# Residue swaps in a minibinder against the tRNA-modification protein TsaE

The target is TsaE, the tRNA threonylcarbamoyladenosine biosynthesis protein, from Gammaproteobacteria; the chain used may be one domain of it. TsaE is an ATPase that helps bacteria make a modified base found in many tRNAs. Structures and outcomes alike are computed here, the changes in binding coming from a model that scores predicted interfaces, and nothing is measured.

Target sequence: MTGPAVQLIDEAATVAHGRAFAKRLTAGQIVYLEGALGAGKTTWVKGLLSGLGYAGVVTSPTFTLVECYTLPQLTLCHFDLYRLQDPQELEMIGFRDYLSPTALCCIEWPQRGVGALPRADWVLEFRHHEQGGRTLCCSRQKV

The binder is a minibinder of 90 residues.

Starting design: MREEPRFEDAEAEERVRRVLRRLQRSLYERALRNGGTLSEEDIREAFEELRRRTPGLPEDDARYVFFKVLRNIDFILKLAEERARREAAR

The two are predicted to dock like this:
């Protein structure tokens, strides 16, 4: 079920949306973050982590494919597949073992992992707006 | 907080990433066989392999990315153990 597009006028709006969205996610879920480079995906995850109670430094997982964070009620695992050359590389990092009922997995560039990723519970599509800013469409996938 | 490593070109960066992914796999599998732990010797041997396979990577950078691999292994071991406990309790 796709919700209406939300306009995110700047970085702070993207952070705020991610922070508020925290209430809609639970451990064990898979979230796809789709969109072009610089469209706000990582910024949104920073907001989400803040909404889940994380106060530390957030680093991009582009180099190591994954970065995990301990939170009071779950582990957030943030994947960035931008540099993935072959979906089989996910198996090399033990990807299937990150899929845990206590983990919330947020996956940037999921199209790079086609054939090796589980079905998403949520698909968030970030787009550059023609006149500046960003738009975000959130889709809850079927159970 | 340390900066991410810098590479002369994309091929050099990709080579290091491949080595790290392979090391993570082998260390994780070894930890699973050893009851969820890695000995100091396991860790030392793996770091030596990283150095041998990535001779152009400065030592500080190698230590930084290697510690990230060890951290990833800690998380994945925790998640695997939590999953196993939940299955046993069903």
């Amino acid at each position: 079920m796709t919700g209406p597009a939300v306009q995110l006028i700047d970085e702070a709006a993207t952070v705020a949306h991610g922070r508020a969205f925290a209430k809609r996610l639970t451990a064990g879920q898979i979230v796809y973050l789709e969109g072009a480079l610089g469209a706000g995906k990582t910024t949104w995850v920073k907001g989400l982590l803040s909404g889940l109670g994380y106060a530390g430094v957030v680093t991009s997982p582009t180099f190591t494919l994954v970065e995990c964070y301990t939170l009071p009620q779950l582990t957030l695992c943030h994947f960035d597949l931008y540099r993935l050359q072959d979906p089989q590389e996910l198996e090399m990092i033990g990807f299937r073992d990150y899929l845990s009922p206590t983990a919330l997995c947020c996956i940037e560039w999921p199209q790079r992992g086609v054939g090796a990723l589980p079905r998403a519970d949520w698909v968030l599509e970030f787009r550059h707006h023609e006149q500046g800013g960003r738009t975000l469409c959130c889709s809850r996938q079927k159970v | 907080m340390r900066e991410e490593p810098r590479f002369e070109d994309a091929e050099a960066e990709e080579r290091v990433r491949r080595v790290l992914r392979r090391l993570q796999r082998s260390l994780y599998e070894r930890a699973l066989r050893n009851g969820g732990t890695l000995s100091e010797e396991d860790i030392r041997e793996a770091f030596e392999e990283l150095r041998r396979r990535t001779p152009g990577l400065p030592e500080d950078d190698a230590r930084y990315v290697f510690f990230k691999v060890l951290r990833n292994i800690d998380f994945i071991l925790k998640l695997a153990e939590e999953r196993a406990r939940r299955e046993a309790a069903r």

In the modelled complex, the starting binder uses its N-terminal loop and two helices, helix 1 and helix 3. The loop and the first half of helix 1 gather around the target's F63, with F7, E13, R17 and L20 all touching it. Further along helix 1, R21 forms a salt bridge with the target's E89, R25 lies against M92, and Y28 hydrogen-bonds to D97. Helix 3 runs beside the target's strands: K68 and R71 form salt bridges with E67, F75 covers C68, Y69 and T75, and I76 and L79 meet Y98. Near the end of that helix, R83 pairs with D97 and R86 rests on P101. The site is therefore mixed, with greasy and aromatic patches set among acidic residues. This design is the first template.

## 1. Trial 1: F75I and K78L

Both swaps lie on helix 3. Together they make predicted binding much weaker than the template's, so neither is kept. F75 covers C68, Y69 and T75 of the target, while the smaller I75 keeps only C68. K78 grazes T70 and T75, and L78 settles on nothing. Away from the swaps, E13 loses its salt bridge with the target's R83, and E82 its hydrogen bond to T102. The pattern suggests a looser interface overall, but the pair cannot be separated.

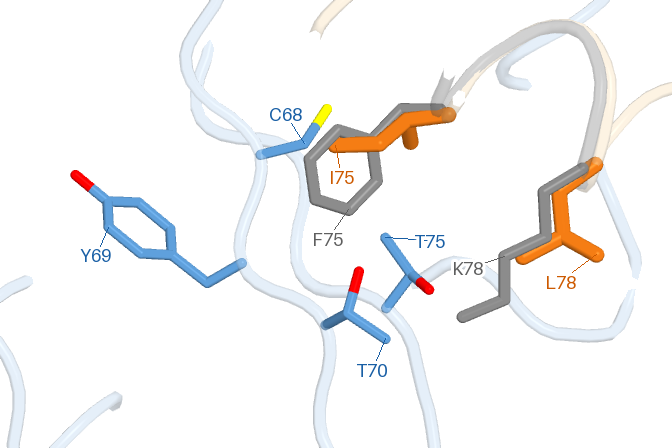
The F75I and K78L swaps, with the old side chains in gray, the new ones in orange and the target's C68, Y69, T70 and T75 in blue. Here and below, any dashes link polar atoms that lie close in one sampled model; the text counts only contacts that most of the models share.

## 2. Trial 2: R25G

This swap is on helix 1, and it is predicted to stabilize the complex by a large margin. G25 is carried forward in a new template. R25 makes a side-chain hydrogen bond to the backbone of the target's E91 and lies along M92; G25 has no side chain and only grazes M92. The lost contacts do not explain the gain. Elsewhere, the binder's P5 now reaches F63, N72 hydrogen-bonds to the backbone of V66, and F75 extends to T70, so a better overall fit is a possible reason, no more than that.

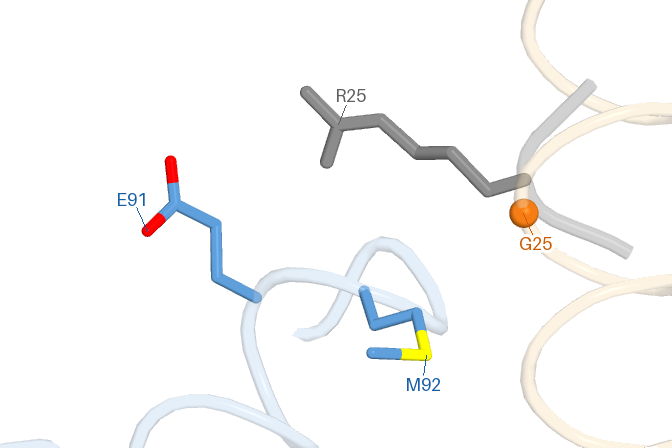
Close-up of R25G beside the target's E91 and M92.

## 3. Trial 3: N72D and I76V

Here two helix 3 residues change, and the complex is far less likely to bind, by the model. The template stays as it was. N72's side chain hydrogen-bonds to the backbone of the target's V66; D72 loses that bond and makes only slight contact with T64, V66 and Y98. I76 touches G94, D97 and Y98, and the smaller V76 gives up G94. A negative charge may suit position 72 less well than a neutral amide, though I76V could share the blame. The binder's P5 also leaves F63.

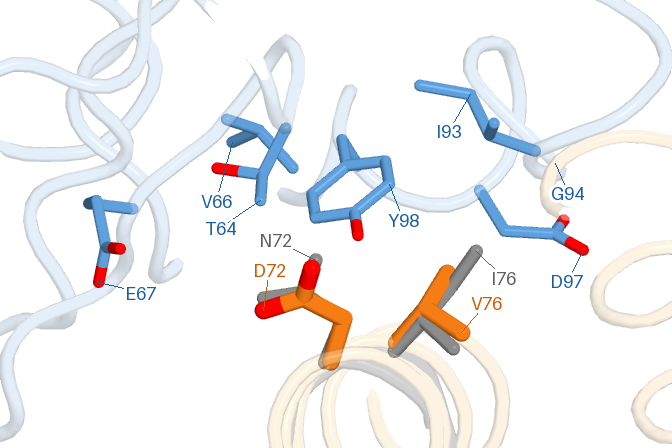
Close-up of I76V and N72D, with the target's T64, V66, E67, I93, G94, D97 and Y98 drawn.

## 4. Trial 4: F7Y and N72L

One swap is in the N-terminal loop, the other on helix 3. Predicted binding is much weaker, and the template is unchanged. In the template, F7 rests on the target's F63 and N72 holds the backbone of V66. For the variant, the model gives no placement reliable enough to read contacts from. Leucine's side chain cannot form hydrogen bonds, so losing N72's bond may contribute, but the effect of F7Y is not isolated.

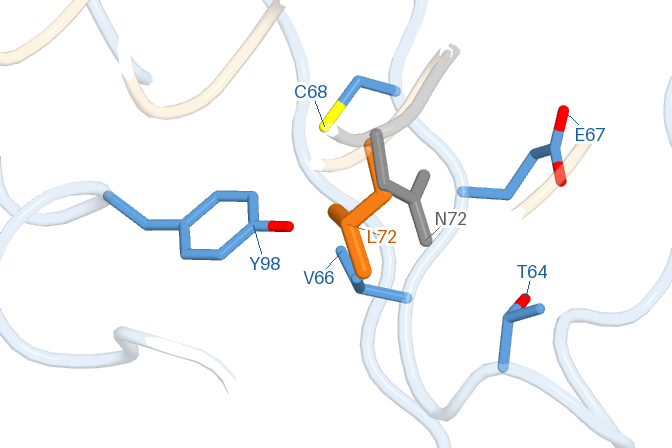
Close-up of N72L, the variant laid onto the earlier design's pose, near the target's T64, V66, E67, C68 and Y98.

## 5. Trial 5: G25R, N72Q and R83K

This trio, which restores the original arginine on helix 1 and alters two helix 3 residues, is predicted to destabilize the complex plainly. None of it is kept. R25 again lies on the target's M92. Q72 touches V66 but no longer hydrogen-bonds to its backbone. R83 bonds to the backbones of R96 and L99 and rests on P101, whereas K83 keeps only the L99 bond. Glutamine has the same amide as asparagine on a longer chain, so length may matter at 72; the three swaps remain entangled.

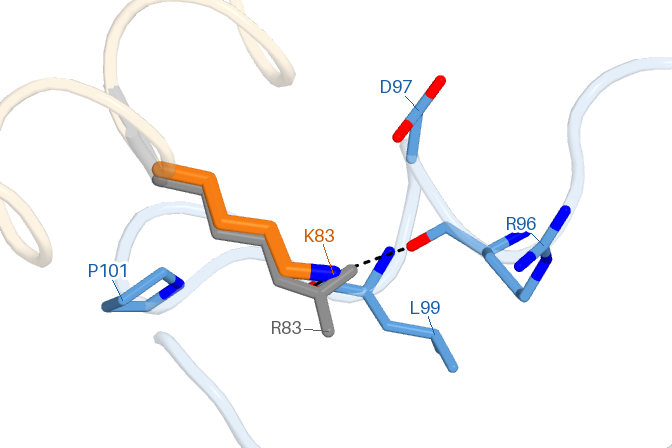
Close-up of R83K near the target's R96, D97, L99 and P101.

## 6. Trial 6: I76L

By the model, this single helix 3 swap leaves binding about where it was, and the template keeps I76. Isoleucine touches the target's G94, D97 and Y98; leucine loses G94 but holds the other two. The two side chains are equally large and equally greasy, which probably explains the even result. Small exchanges occur nearby: R83 trades a bond to the backbone of R96 for one to the backbone of D97, and L79 leaves T75.

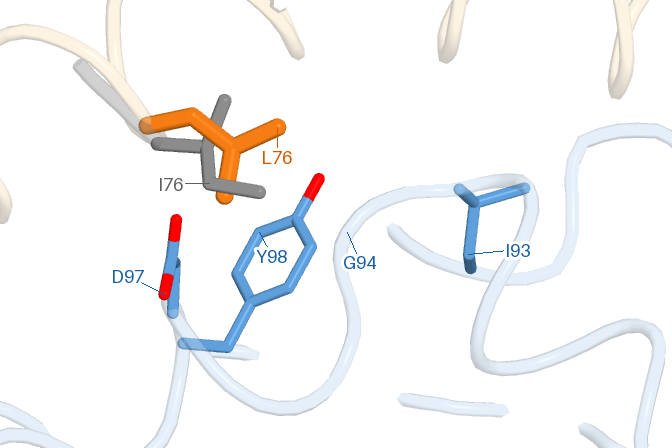
Close-up of I76L with the target's I93, G94, D97 and Y98.

## 7. Trial 7: K68E and F75Q

With these two helix 3 swaps, predicted binding is much weaker than the template's, and both are dropped. K68 forms a salt bridge with the target's E67 and hydrogen-bonds to T59. E68 instead puts a negative charge close to E67, where repulsion is the likely cost. Q75 keeps C68 and gains a hydrogen bond to T70, but gives up Y69 and T75. R71 and R83 also lose bonds to the target's backbone. How much each swap contributes is unknown.

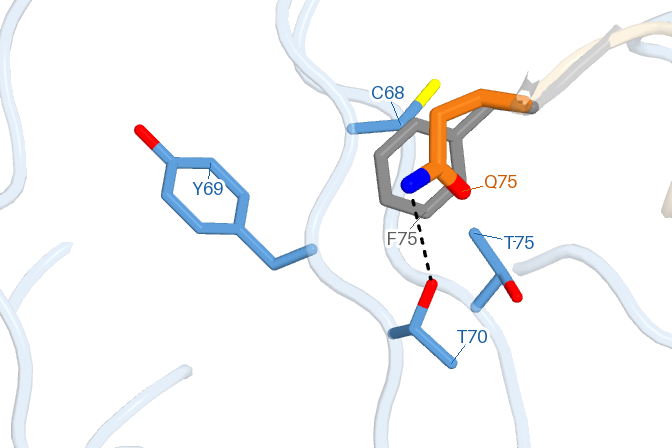
Close-up of F75Q among the target's C68, Y69, T70 and T75.

## 8. Trial 8: E4Q and F75H

A loop swap and a helix 3 swap come together here, with no real change in predicted binding. The template stays. E4 rests on the target's F63; Q4 does too, and adds a hydrogen bond to the backbone of S60. F75 spreads over C68, Y69, T70 and T75, while H75 touches C68 and hydrogen-bonds to T70. The new polar contacts may offset the lost aromatic cover, although the model shows only the sum.

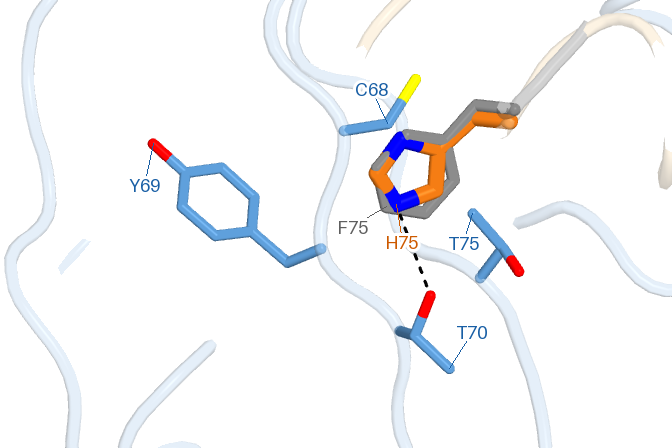
Close-up of F75H with the target's C68, Y69, T70 and T75.

## 9. Trial 9: E14R, G25K and I76L

Two helix 1 swaps join a helix 3 swap, and the variant is about as likely to bind as the template, by the model. Nothing is carried forward. E14 grazes the target's R83 and Q85, and R14 only Q85. K25 lies along M92, which G25 barely meets. L76 again keeps D97 and Y98 without G94. N72 loses its bond to the backbone of V66 and P5 leaves F63, yet E13 and R21 gain contacts with R83 and M92, so gains and losses may cancel.

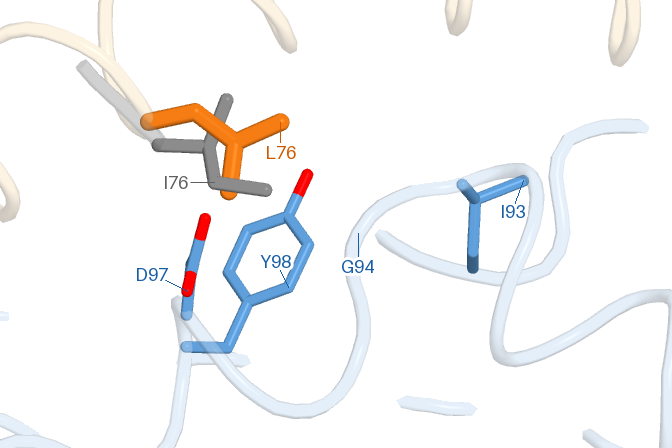
Close-up of I76L, as it appears in this trio, with the target's I93, G94, D97 and Y98.

## 10. Trial 10: E4R, L20T and R86K

These swaps touch the loop, helix 1 and the end of helix 3, and the model sees no meaningful difference. The template is retained. E4 rests on the target's F63, but R4 only brushes T62. T20 still meets F63 as L20 does, and K86 still meets P101 as R86 does. Lysine keeps arginine's positive charge and much of its length, which fits the even result at 86. Q24 loses its bond to the backbone of I93 without a visible penalty overall.

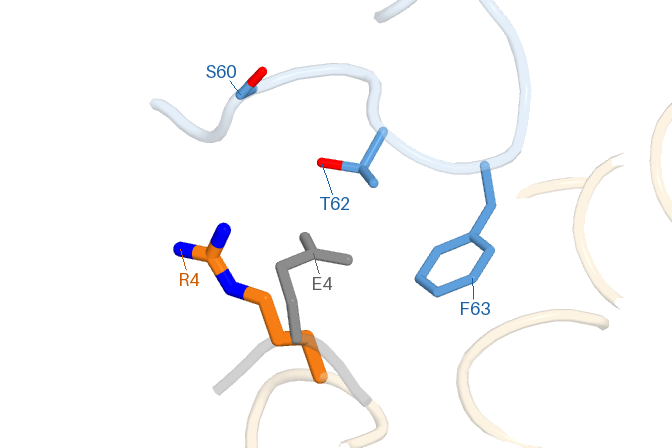
Close-up of E4R near the target's S60, T62 and F63.

## 11. Trial 11: E13L and R21L

Two charged residues on helix 1 become leucine, and predicted binding is plainly stronger. Both swaps enter the new template. E13 touches the target's F63; L13 covers F63 and R83. R21 has a salt bridge with E89 and contacts with L65 and I93. L21 loses the salt bridge, keeps all three neighbors and adds T64. R17, one turn back, now forms a salt bridge with E89. Greasy side chains probably suit F63, L65 and I93, but credit belongs to the pair.

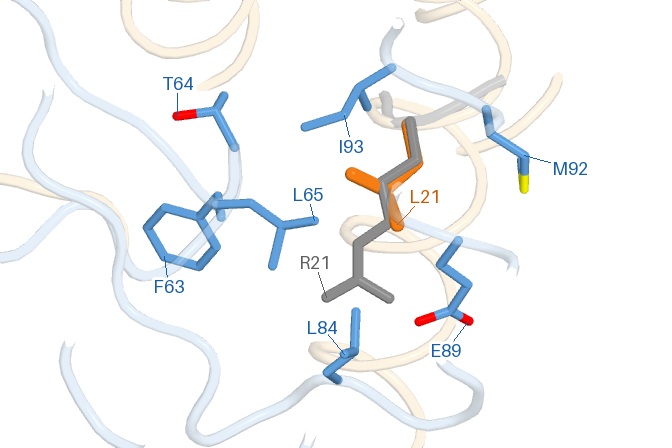
Close-up of R21L with the target's F63, T64, L65, L84, E89, M92 and I93.

## 12. Trial 12: E4D, F7I and L79F

Two loop swaps and one on helix 3 are together predicted to stabilize the complex further, again by a plain margin. All three are carried forward. E4 only grazes T59, T62 and F63 of the target, whereas D4 hydrogen-bonds to both the backbone and the side chain of T62 and rests on F63. I7 makes firmer contact with F63 than F7 does. L79 touches T75, Y98, S100 and A103; F79 keeps these and adds C77 and D97. The larger aromatic side chain may simply cover more of this patch, but the trio is not separated.

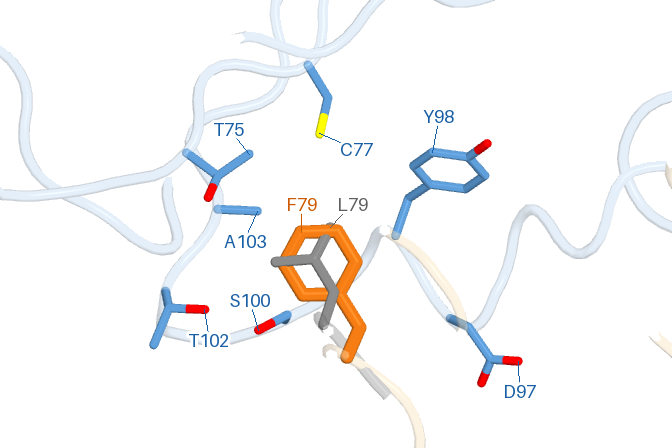
Close-up of L79F with the target's T75, C77, D97, Y98, S100, T102 and A103.

## 13. Trial 13: V69E

This lone helix 3 swap makes the complex far less likely to bind, by the model, and V69 stays. Valine only skims the target's T64, while glutamate makes fuller contact with it, so the local contacts do not explain the drop. The loop does loosen: D4 loses its bond to the backbone of T62, E3 leaves T59, and M1 moves from E67 to V57. The new negative charge may be poorly tolerated here, but the contacts do not show why.

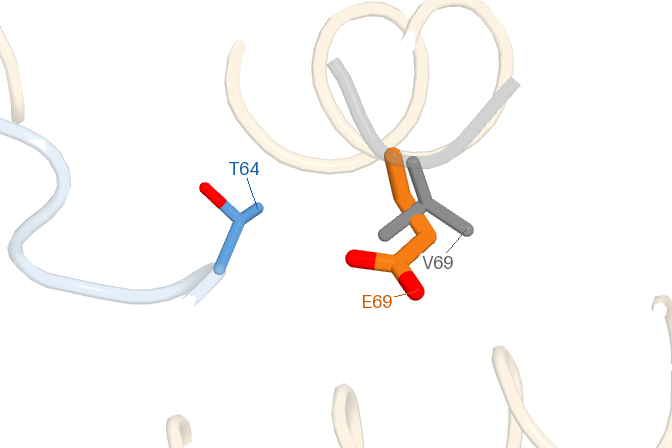
Close-up of V69E beside the target's T64.

## 14. Trial 14: R17E and F79H

One swap is on helix 1 and the other on helix 3, and predicted binding is much weaker with both. The template stands. R17 rests on the target's F63 and R83 and pairs with E89; E17 pairs with R83 instead, while the binder's R18 takes over E89. F79 covers a broad patch from T75 to A103, but H79 keeps only D97 and S100, with a hydrogen bond to the backbone of D97. Histidine is smaller and more polar than phenylalanine, a likely handicap there, though R17E may contribute.

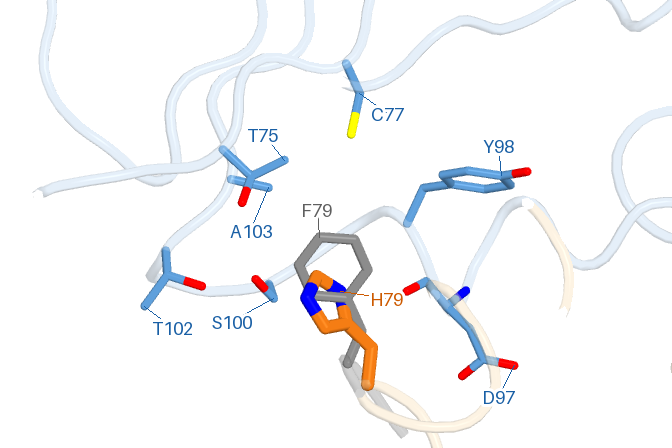
Close-up of F79H with the target's T75, C77, D97, Y98, S100, T102 and A103.

## 15. Trial 15: M1V

Changing the first residue of the loop leaves predicted binding essentially level, and M1 is kept. Methionine touches the target's E67; the shorter valine finds no lasting partner. E3 also lets go of T59. Since both contacts vanish at no clear cost, they probably add little.

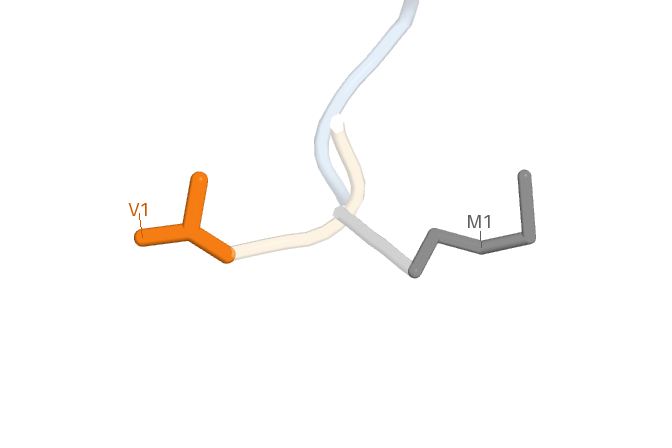
Close-up of M1V, the old binder laid onto the new pose, with no target residue close enough to be drawn.

## 16. Trial 16: D4Y and I76P

A loop swap and a helix 3 swap are predicted to destabilize the complex severely, so D4 and I76 remain. D4 has two hydrogen bonds to the target's T62, and Y4 has neither, only grazing F63. I76 touches D97 and Y98, and P76 keeps just Y98. Proline generally disrupts a helix, which is a likely cause, but the loop also loses contacts at M1, E3 and I7, and D4Y may share in that.

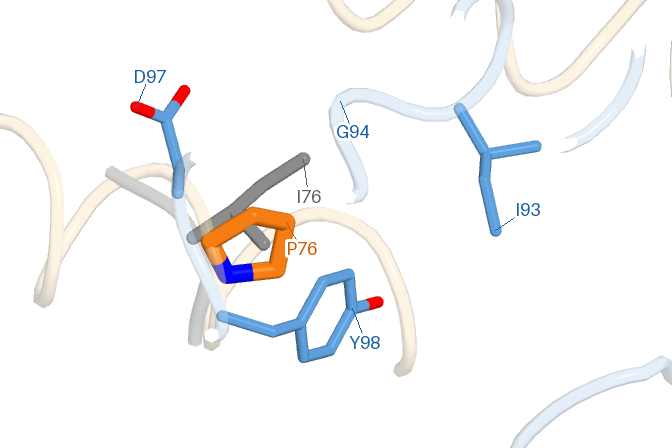
Close-up of I76P with the target's I93, G94, D97 and Y98.

## 17. Trial 17: Q24E and F79V

With one swap on each contacting helix, predicted binding is again far weaker, and the template is unchanged. Q24 hydrogen-bonds to the backbone of the target's I93 and to Y98; E24 keeps only the Y98 bond, while still touching I93. F79's broad contact shrinks to S100 alone with V79. F75 shifts onto C77 and Y98, apparently without making up for it. Valine is probably too small to cover this patch, although Q24E is not ruled out as a contributor.

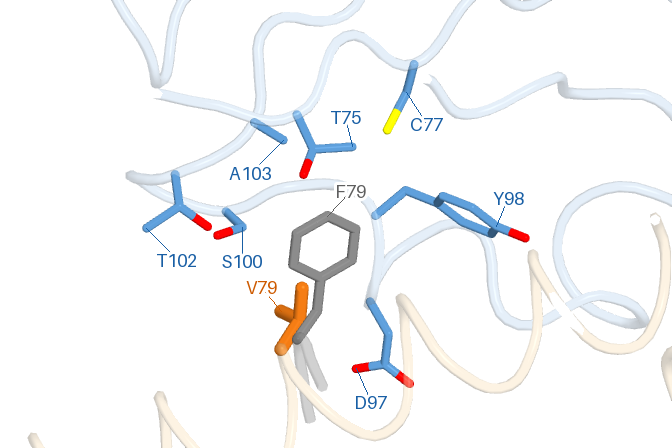
Close-up of F79V with the target's T75, C77, D97, Y98, S100, T102 and A103.

## 18. Trial 18: G25V, N72L and R86L

This trio spans both helices, and by the model it is much less likely to bind. The template keeps all three original residues. There, G25 grazes the target's M92, N72 bonds to the backbone of V66, and R86 rests on P101. The variant's placement is too uncertain for its contacts to be read. Leucine cannot replace N72's side-chain hydrogen bond, a plausible part of the loss, but the trio does not show which swap matters most.

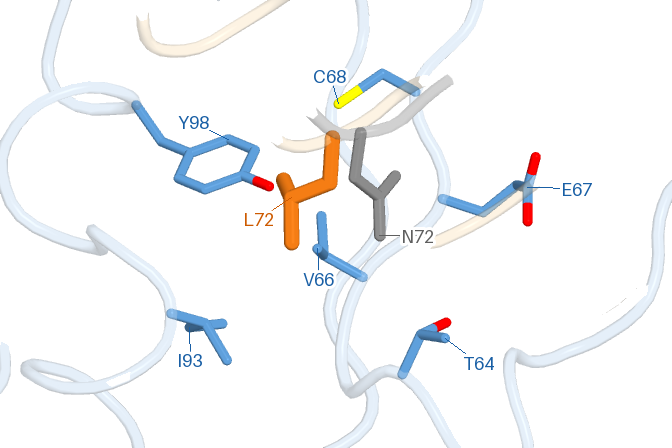
Close-up of N72L, the variant laid onto the earlier design's pose, near the target's T64, V66, E67, C68, I93 and Y98.

## 19. Trial 19: F75V

Tested alone on helix 3, this swap gives predicted binding on a par with the template, which keeps F75. Phenylalanine touches the target's C68 and T75; valine holds C68 only, and E3 leaves T59. Position 75 evidently tolerates a smaller greasy side chain in this context, perhaps because F79 already covers T75.

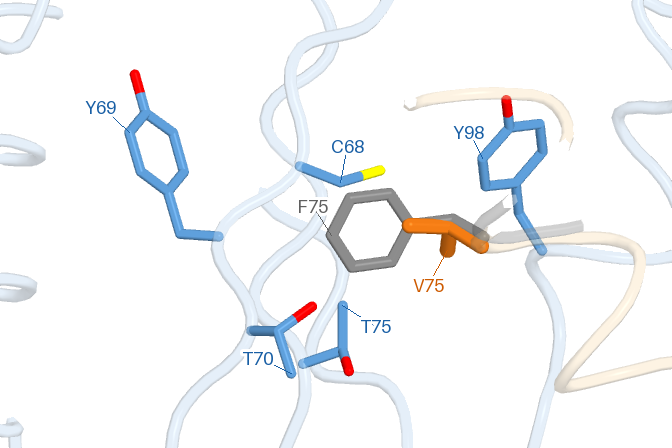
Close-up of F75V with the target's C68, Y69, T70, T75 and Y98.

## 20. The best design

The best design is the template set in trial 12. It carries R25G, E13L, R21L, E4D, F7I and L79F, and its predicted binding is far stronger than the starting design's.

Final design: MREDPRIEDAEALERVRRVLLRLQGSLYERALRNGGTLSEEDIREAFEELRRRTPGLPEDDARYVFFKVLRNIDFILKFAEERARREAAR

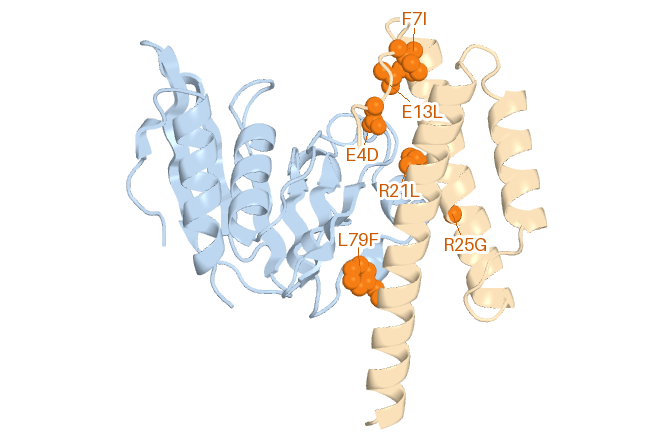
The whole final complex, with the target in pale blue, the binder in pale orange and the side chains that differ from the start as orange spheres.

## 21. What this target wants from a binder

The predictions favor a greasy cluster around the target's F63, built from I7, L13, V16 and L20, with L21 reaching L65 and I93. Position 20 has some latitude, since threonine there costs nothing visible in company. At position 4, the aspartate that bonds to T62 belongs to a favored trio, and tyrosine to a disfavored pair.

On helix 3, position 79 calls for a large aromatic side chain over T75, C77, Y98 and A103; histidine and valine both accompany large losses, though never alone. Position 76 accepts isoleucine or leucine, while proline is best avoided. Position 75 is more forgiving: valine alone is neutral, and the losses with isoleucine and glutamine came with other swaps. Asparagine looks best at 72, as aspartate, glutamine and leucine all appear in weaker variants, again always in company. Valine should stay at 69, where glutamate alone is costly.

Charge should complement the target. Positive residues at 68 and 71 face E67, R17 faces E89, and R83 faces D97; a glutamate at 68 or 17 appears only in much weaker variants. Position 25 favors glycine over the original arginine, for reasons the contacts leave open, and the first residue matters little. Whether any of these designs binds in reality remains unknown.